Engineer: The target is a glyoxalase from Thalassobacter: MTFIPGTILWTELMTSDPHAAAAYYNRTAGWTVEEVDMGTGPYHVARIGDTMVAGIMGMPEGMEDVEPYWLSYIGVQDVDATAAEAEAAGATIIQPPFEVQGVGRMTILKDPFGAQIAYMTPSG

The starting nanobody, numbered sequentially along its chain: QVQLQESGGGLVQAGGSLRLSCAASRSLPFVISENWYRQPPGMQRELVATIAYDGITNYADSVKGRFTISRDRARNTVYLQMNSLKPEDTGVYYCNAEVALPSRPGKARYWGQGTQVTVSS

The two are predicted to dock like this:
């Protein structure tokens, strides 16, 4: 996958009501949503025409009491190196670098300012 | 909803060629692999060819050197070029895509409806 390093490659909404969220963003942003069965539960892919713009899913297991949130993925060439640099610069590692086949290698951090963010080295 | 549709099947004499196409109605999310399967008459569906997200291809031994899988990402289409066809290549050919997503474990599978290939002697 070709990409411009430093750009946001994907973003996801975790919410207690993904169906209602899909309808809301259809009305406000024109998103059309395809529900995808992952075998572990549904995921909703949002599009404008043929362009994929975001994902929408339910709250992760064990996080039912957490407020809904967005998670964005910044594309980088080497997520392992980025995670190490981020930690040295004051970030907290939430999830150390891990592989998701077909998607890429990614890490989830809390930046030094308290915001959650992900970095990804895309597959291919 | 994303739909996969095969085309290009038909009746062909042994030694002939066919090119199958599998078009997706929209771009797919993060693709792990795109695949061709076939189901010979009275038999189980079997994997024929795979093209992974990184472009690496794999083939069943029975078709190596005769079949070639390829894809055109701009057209959301996967192809199977079938050369030197044999009667044992007869069957229904299905395309398949496996996709992953960042925050949801597991994978989704998309299947086409199938296209008949019949190879006569």
């Amino acid at each position: 996958m070709t990409f411009i390093p430093g750009t946001i490659l994907w973003t996801e909404l975790m919410t207690s009501d993904p169906h209602a969220a899909a309808a809301y963003y259809n009305r406000t942003a024109g998103w059309t949503v395809e529900e995808v069965d992952m075998g572990t539960g549904p995921y909703h892919v949002a599009r404008i025409g043929d362009t994929m713009v975001a994902g929408i899913m339910g709250m992760p297991e064990g996080m039912e009491d957490v407020e809904p949130y967005w998670l964005s993925y910044i594309g980088v060439q080497d997520v392992d190196a980025t995670a190490a640099e981020a930690e040295a610069a004051g970030a907290t590692i939430i999830q150390p670098p891990f592989e998701v086949q077909g998607v890429g290698r990614m890490t989830i951090l809390k930046d030094p300012f308290g915001a959650q963010i992900a970095y990804m080295t895309p597959s291919g | 909803q994303v739909q996969l549709q095969e085309s290009g099947g038909g009746l062909v004499q042994a030694g002939g060629s066919l090119r199958l196409s599998c078009a997706a109605s929209r771009s797919l999310p993060f693709v792990i692999s795109e695949n061709w399967y076939r189901q010979p008459p009275g038999m189980q569906r079997e994997l024929v060819a795979t093209i992974a997200y990184d472009g690496i291809t794999n083939y069943a031994d029975s078709v190596k050197g005769r079949f070639t899988i390829s894809r055109d990402r701009a057209r959301n289409t996967v192809y199977l070029q079938m050369n030197s066809l044999k009667p044992e290549d007869t069957g229904v050919y299905y395309c398949n895509a496996e996709v992953a997503l960042p925050s949801r474990p597991g994978k989704a599978r998309y299947w086409g409806q199938g296209t008949q290939v019949t190879v006569s002697s």

Analyst: All structures and effects here come from computation, with no experimental measurement.

Engineer: What does Ser27Trp/Ile32Leu in CDR1 do?

Analyst: Predicted binding is weaker. In the starting design, Ser27 hydrogen-bonds with the target's Arg47 and Asp50, and Ile32 rests against its Gln101. The variant has no reliable placement, so neither replacement can be singled out.

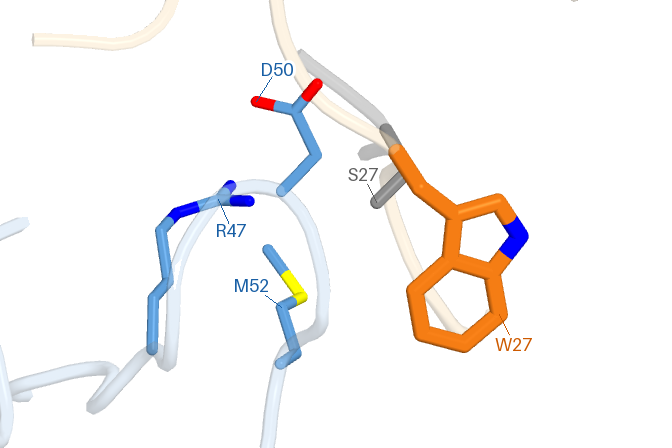
Ser27Trp beside Arg47, Asp50 and Met52, with the old side chain gray, the new one orange and target residues blue. Each close-up shows one of several predicted models, with close polar atoms joined by dashes; the description keeps to bonds found in a majority of the models.

Engineer: And Gly106Pro in CDR3?

Analyst: This is expected to be a weaker binder, with an uncertain position on the target. Gly106 only grazes the target's Met38 and Thr40, so proline may interfere by restricting the loop's backbone.

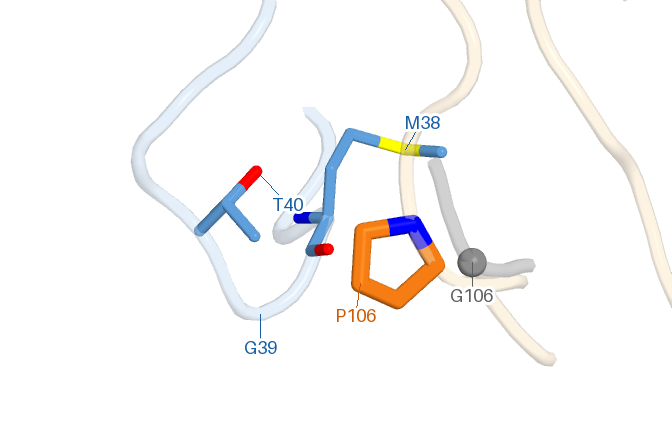
Gly106Pro near target Met38, Gly39 and Thr40.

Engineer: How does Tyr53Asn in CDR2 fare?

Analyst: Predicted binding is about the same. The ring's packing against the target's Gly102 and Ser123 gives way to a hydrogen bond with Ser123, apparently an even trade. The starting design remains the current lead.

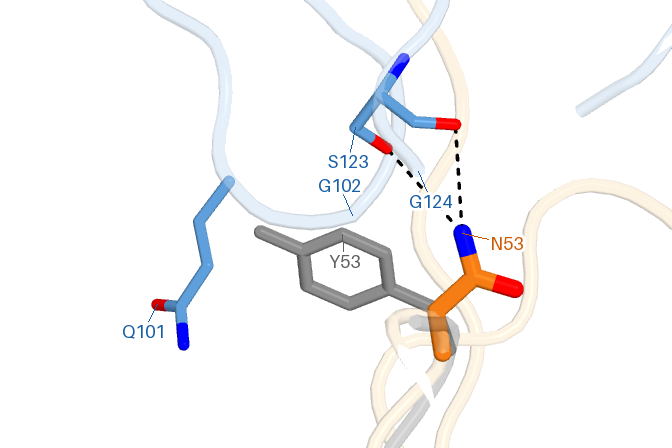
Tyr53Asn with target Gln101, Gly102, Ser123 and Gly124.

Engineer: What about Phe30Tyr/Ser103Thr?

Analyst: Predicted binding is much weaker. Phe30 lies against the target's Trp10 and Val103, while Ser103 in CDR3 hydrogen-bonds to its Glu12 and Tyr73. An added hydroxyl or methyl could crowd either site, but the model finds no dependable arrangement to inspect.

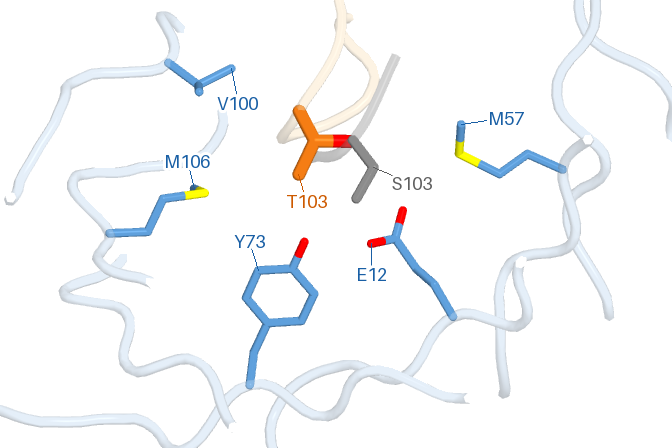
Ser103Thr overlaid on the earlier pose, near target Glu12, Met57 and Tyr73.

Engineer: Suppose CDR1 takes Leu28Arg/Phe30Arg.

Analyst: That is expected to be a far weaker binder, without a convincing fit. Leu28 only brushes the target's Met52, whereas Phe30 covers a hydrophobic patch that probably suits a charge poorly. Either arginine could contribute.

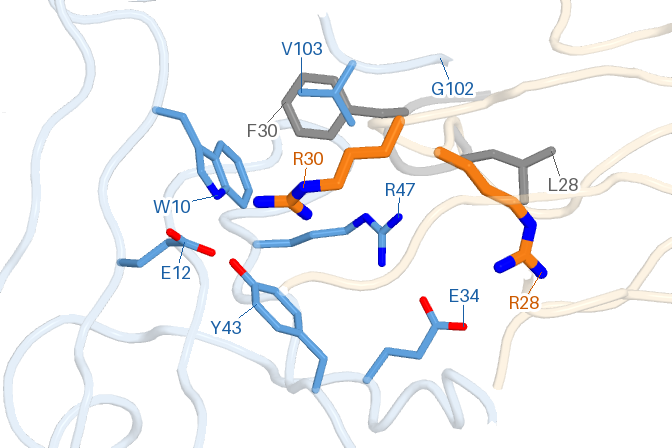
Leu28Arg/Phe30Arg overlaid on the earlier pose, with target Trp10, Glu34, Arg47 and Val103.

Engineer: What happens with Ile32Pro/Arg104His?

Analyst: Predicted binding is weaker, and the placement is unresolved. Arg104 in CDR3 runs along the target's Met38, Thr40, Gly41 and Tyr43 and hydrogen-bonds to the Pro42 backbone. Histidine may lack that reach, or proline may distort CDR1.

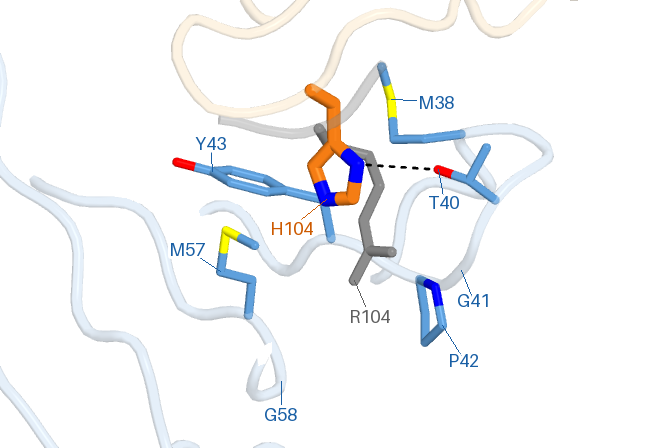
Arg104His beside target Met38, Thr40, Pro42 and Tyr43.

Engineer: And Leu101Tyr in CDR3?

Analyst: Predicted binding is stronger, making this the current lead. Tyrosine keeps leucine's contacts with the target's Met38, Tyr43 and Val45 and also reaches Trp10, suggesting that a broad ring fills this hydrophobic site better. The binder's Ala108 and Tyr110 gain packing against target Val36, and Arg104 against Met57, although Tyr110 loses its hydrogen bond to Glu34 and Ile32 its packing against Gln101.

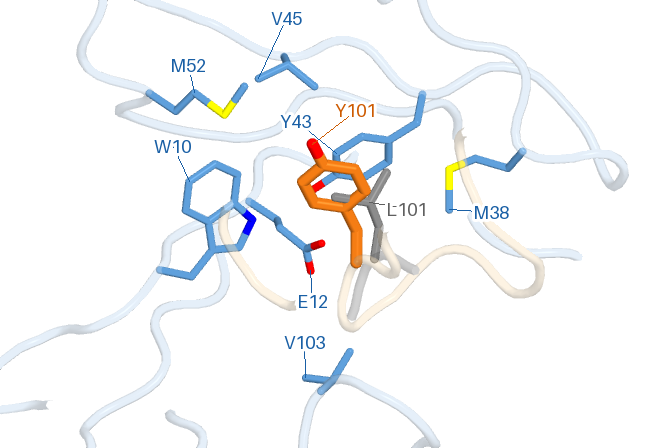
Leu101Tyr among target Trp10, Met38, Tyr43 and Val45.

Engineer: What does Pro29Leu/Arg104Gln do on top of that?

Analyst: It is expected to be a stronger binder, and both replacements enter the current lead. In CDR1, Leu29 extends proline's contact with the target's Met52 to Met1 and Trp10. Gln104 retains arginine's packing against Met38, Tyr43 and Met57 but hydrogen-bonds to Thr40 instead of Pro42. The binder's Tyr101 also reaches Met52. Either replacement, or both, could explain the gain.

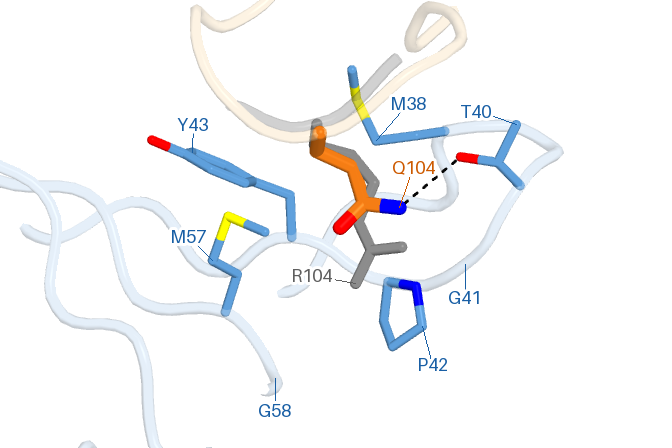
Arg104Gln with target Met38, Thr40, Pro42, Tyr43 and Met57.

Engineer: How about Tyr53Leu/Tyr101Ile?

Analyst: Predicted binding is far weaker, with no trustworthy model of the complex. Tyr53 lies along the target's Gln101, Gly102 and Ser123. Since position 53 tolerates asparagine, losing the binder's Tyr101 ring is the likelier cause, though the pair cannot establish that.

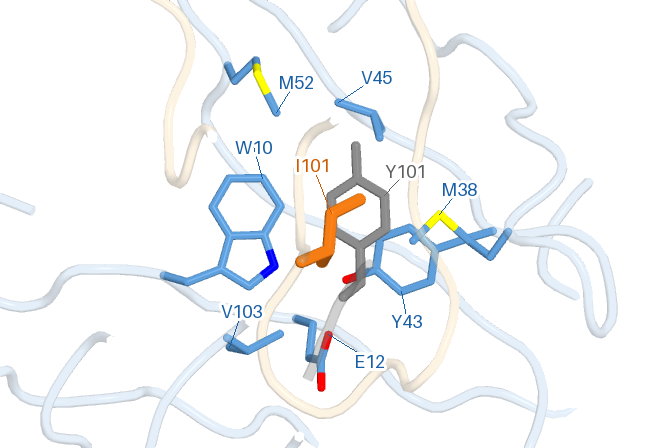
Tyr101Ile near target Trp10, Met38, Tyr43 and Val45.

Engineer: And Pro102Ile/Lys107Tyr, both in CDR3?

Analyst: The design is expected to be a much weaker binder, and its orientation is uncertain. Pro102 nestles among the target's Trp10, Glu12, Tyr73, Val103 and Met106, while Lys107 makes a backbone-to-backbone hydrogen bond with Met38. Isoleucine may fit proline's niche badly, but its effect isn't separated from tyrosine's.

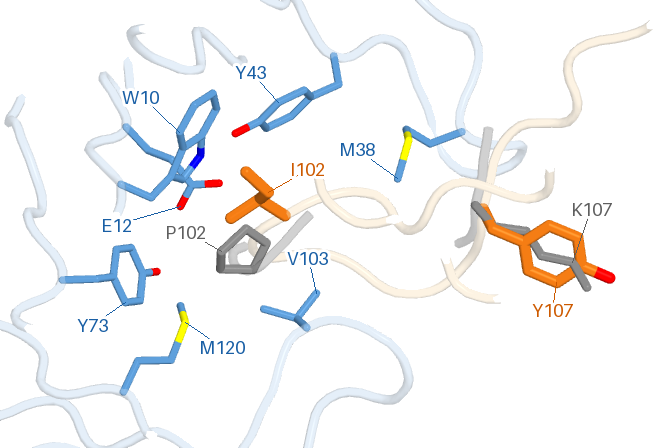
Pro102Ile/Lys107Tyr overlaid on the earlier pose, near target Trp10, Met38, Tyr73 and Val103.

Engineer: What comes of Lys107Thr/Tyr110Val?

Analyst: Predicted binding is weaker. Thr107 preserves the backbone bond to the target's Met38. Tyr110, in CDR3, lightly touches the target's Glu34 and Val36, whereas valine makes no lasting contact. These small differences don't clearly explain the result.

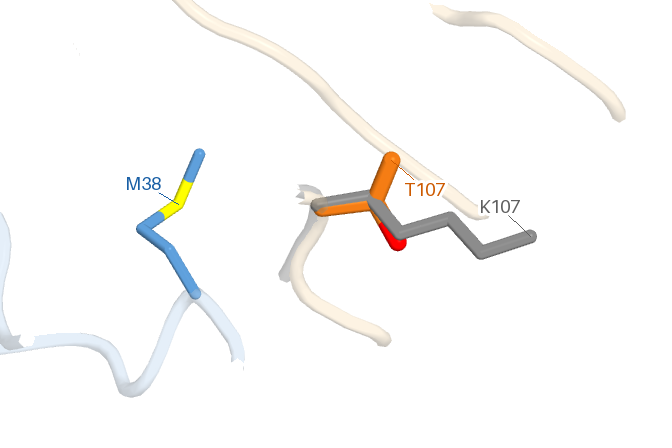
Lys107Thr beside target Met38.

Engineer: What about Tyr101Asn?

Analyst: This time predicted binding is much weaker, and no credible fit emerges. A small polar amide probably cannot replace the ring's packing against the target's Trp10, Met38, Tyr43, Val45 and Met52.

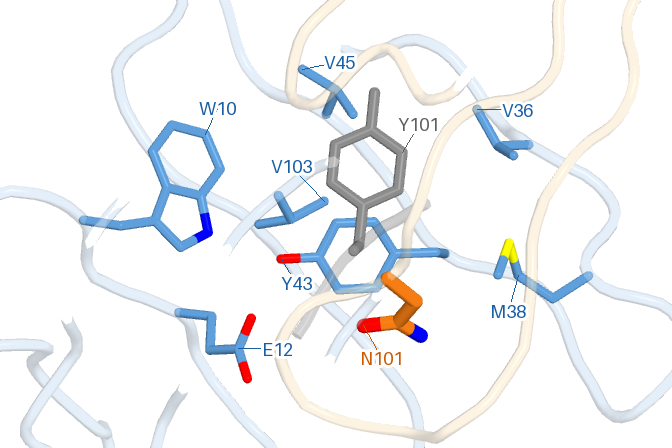
Tyr101Asn with target Trp10, Met38, Tyr43 and Val45.

Engineer: And Tyr110Arg?

Analyst: It is expected to be a weaker binder. Arginine turns a glancing contact into a salt bridge with the target's Glu34, but the binder's Tyr101 loses contact with Met52. A charge pair at the edge may not repay disturbed packing.

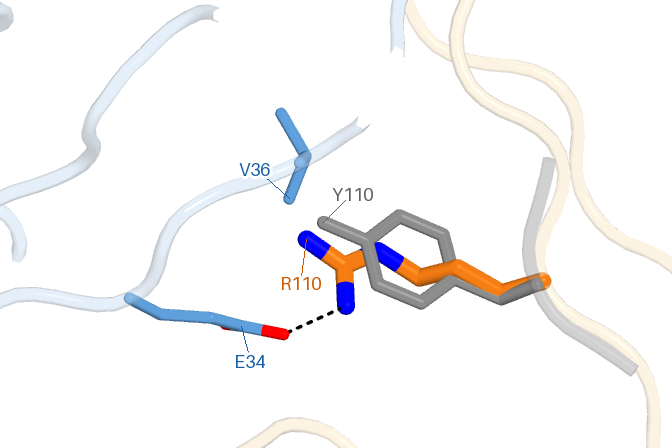
Tyr110Arg near target Glu34 and Val36.

Engineer: How does Tyr101Arg compare?

Analyst: Predicted binding is far weaker than the current lead's, with no reliable placement. Arginine is long, but it presumably brings an unwelcome charge into the hydrophobic site that tyrosine fills.

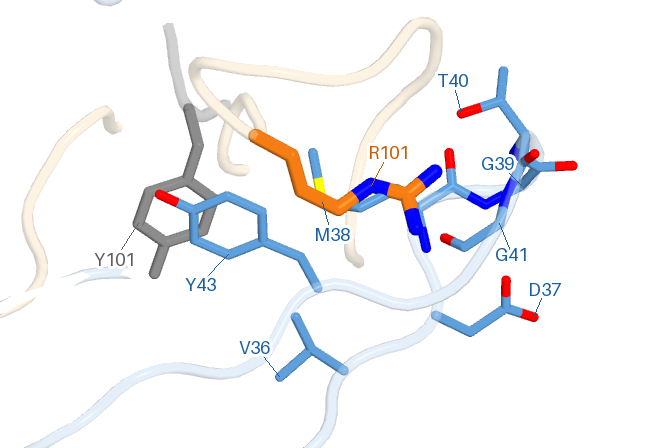
Tyr101Arg overlaid on the earlier pose, near target Val36, Met38 and Tyr43.

Engineer: What does Phe30Tyr do alone?

Analyst: It is expected to be a much weaker binder. The ring still meets the target's Val103 and Met120 but loses Trp10. Meanwhile, the binder's Pro102 loses its packing against target Glu12, and Ser103 loses its backbone bond to Glu12 and its contact with Met57. The hydroxyl seems to unsettle both loops, which could also account for the Phe30Tyr/Ser103Thr result.

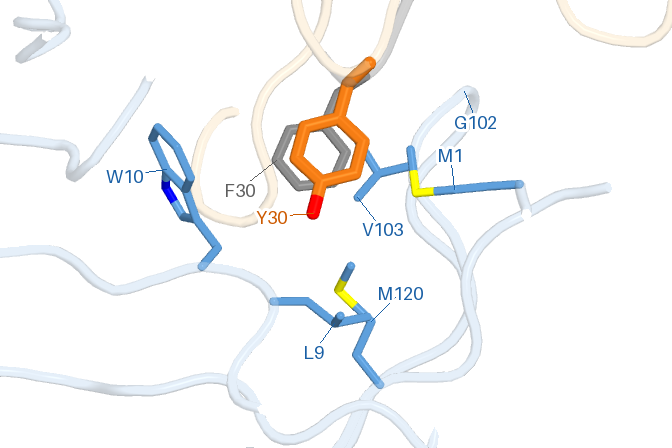
Phe30Tyr among target Trp10, Val103 and Met120.

Engineer: And Ser103Tyr/Lys107Asn?

Analyst: Predicted binding is much weaker. Asn107 keeps the backbone bond to the target's Met38. Tyr103 packs against the target's Met14, Met57, Pro60 and Ile108, but lacks serine's hydrogen bonds to Glu12 and Tyr73. Losing those polar anchors is the likely cost, though asparagine may contribute.

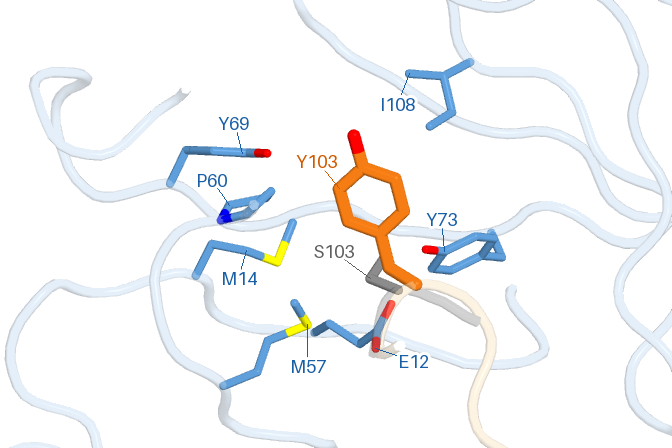
Ser103Tyr with target Glu12, Met14, Met57, Pro60, Tyr73 and Ile108.

Engineer: What happens with Pro102Lys?

Analyst: The result is expected to be a far weaker binder, with no settled position. Although the target's Glu12 is nearby, a long, charged chain probably cannot reproduce proline's compact fit against Trp10, Tyr73 and Val103, or its constraint on the loop.

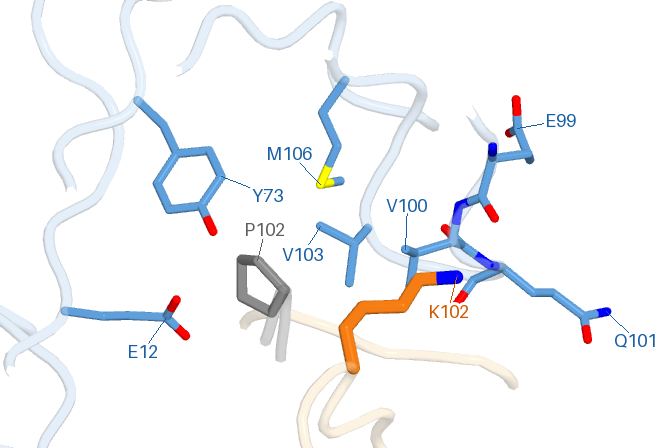
Pro102Lys overlaid on the earlier pose, near target Glu12, Tyr73, Val103 and Met106.

Engineer: How does Leu29Met/Ile32Val fare?

Analyst: Predicted binding is stronger, so this becomes the current lead. Met29 keeps leucine's contacts with the target's Trp10 and Met52 but drops Met1. Val32, like isoleucine, only skims the target's Gln101 and Gly102. The binder's Pro102 exchanges contact with Met106 for Met120. These shifts don't clearly explain the gain or assign it to either replacement.

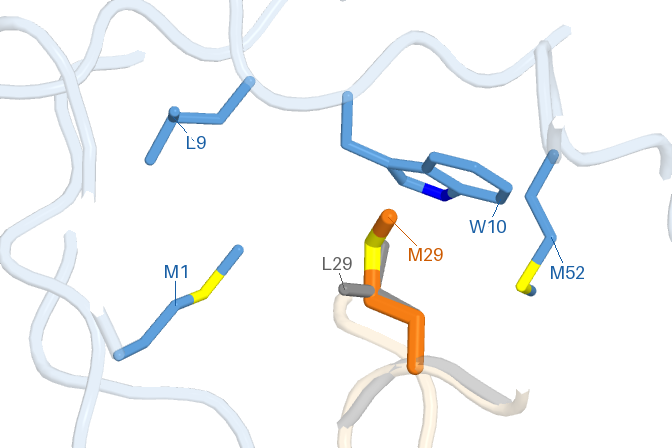
Leu29Met beside target Met1, Leu9, Trp10 and Met52.

Engineer: Which design comes out best overall?

Analyst: The one carrying Pro29Met/Ile32Val/Leu101Tyr/Arg104Gln. Its interface is confidently modelled, and predicted binding is much stronger than at the start.

Its sequence is: QVQLQESGGGLVQAGGSLRLSCAASRSLMFVVSENWYRQPPGMQRELVATIAYDGITNYADSVKGRFTISRDRARNTVYLQMNSLKPEDTGVYYCNAEVAYPSQPGKARYWGQGTQVTVSS

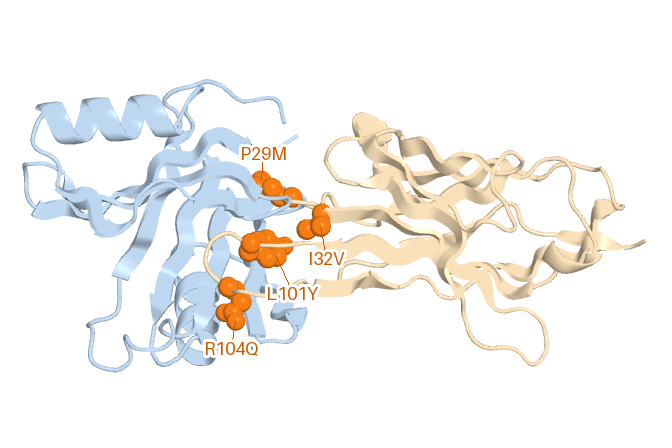
The final complex, target pale blue and binder pale orange, with side chains that differ from the start as orange spheres.

Engineer: What does this target want from a binder?

Analyst: The predictions favor hydrophobic packing around the target's Trp10: phenylalanine at binder position 30, tyrosine at 101 and proline at 102, supported by methionine at 29. They also favor a small serine at 103, hydrogen-bonding to the target's Glu12 and Tyr73. Glutamine at 104 suits the target's Thr40 and neighboring hydrophobic residues, although it and Met29 each appear only in paired replacements.

Around that core, the favored design keeps Ser27's hydrogen bonds, the backbone bond from position 107 to target Met38, glycine at 106 and tyrosine at 110. Position 53 accepts tyrosine or asparagine. The predictions argue against a hydroxyl on the ring at 30, a small polar residue at 101, positive charges at 101, 102 or 110, proline at 106 and, less certainly, bulk at 103.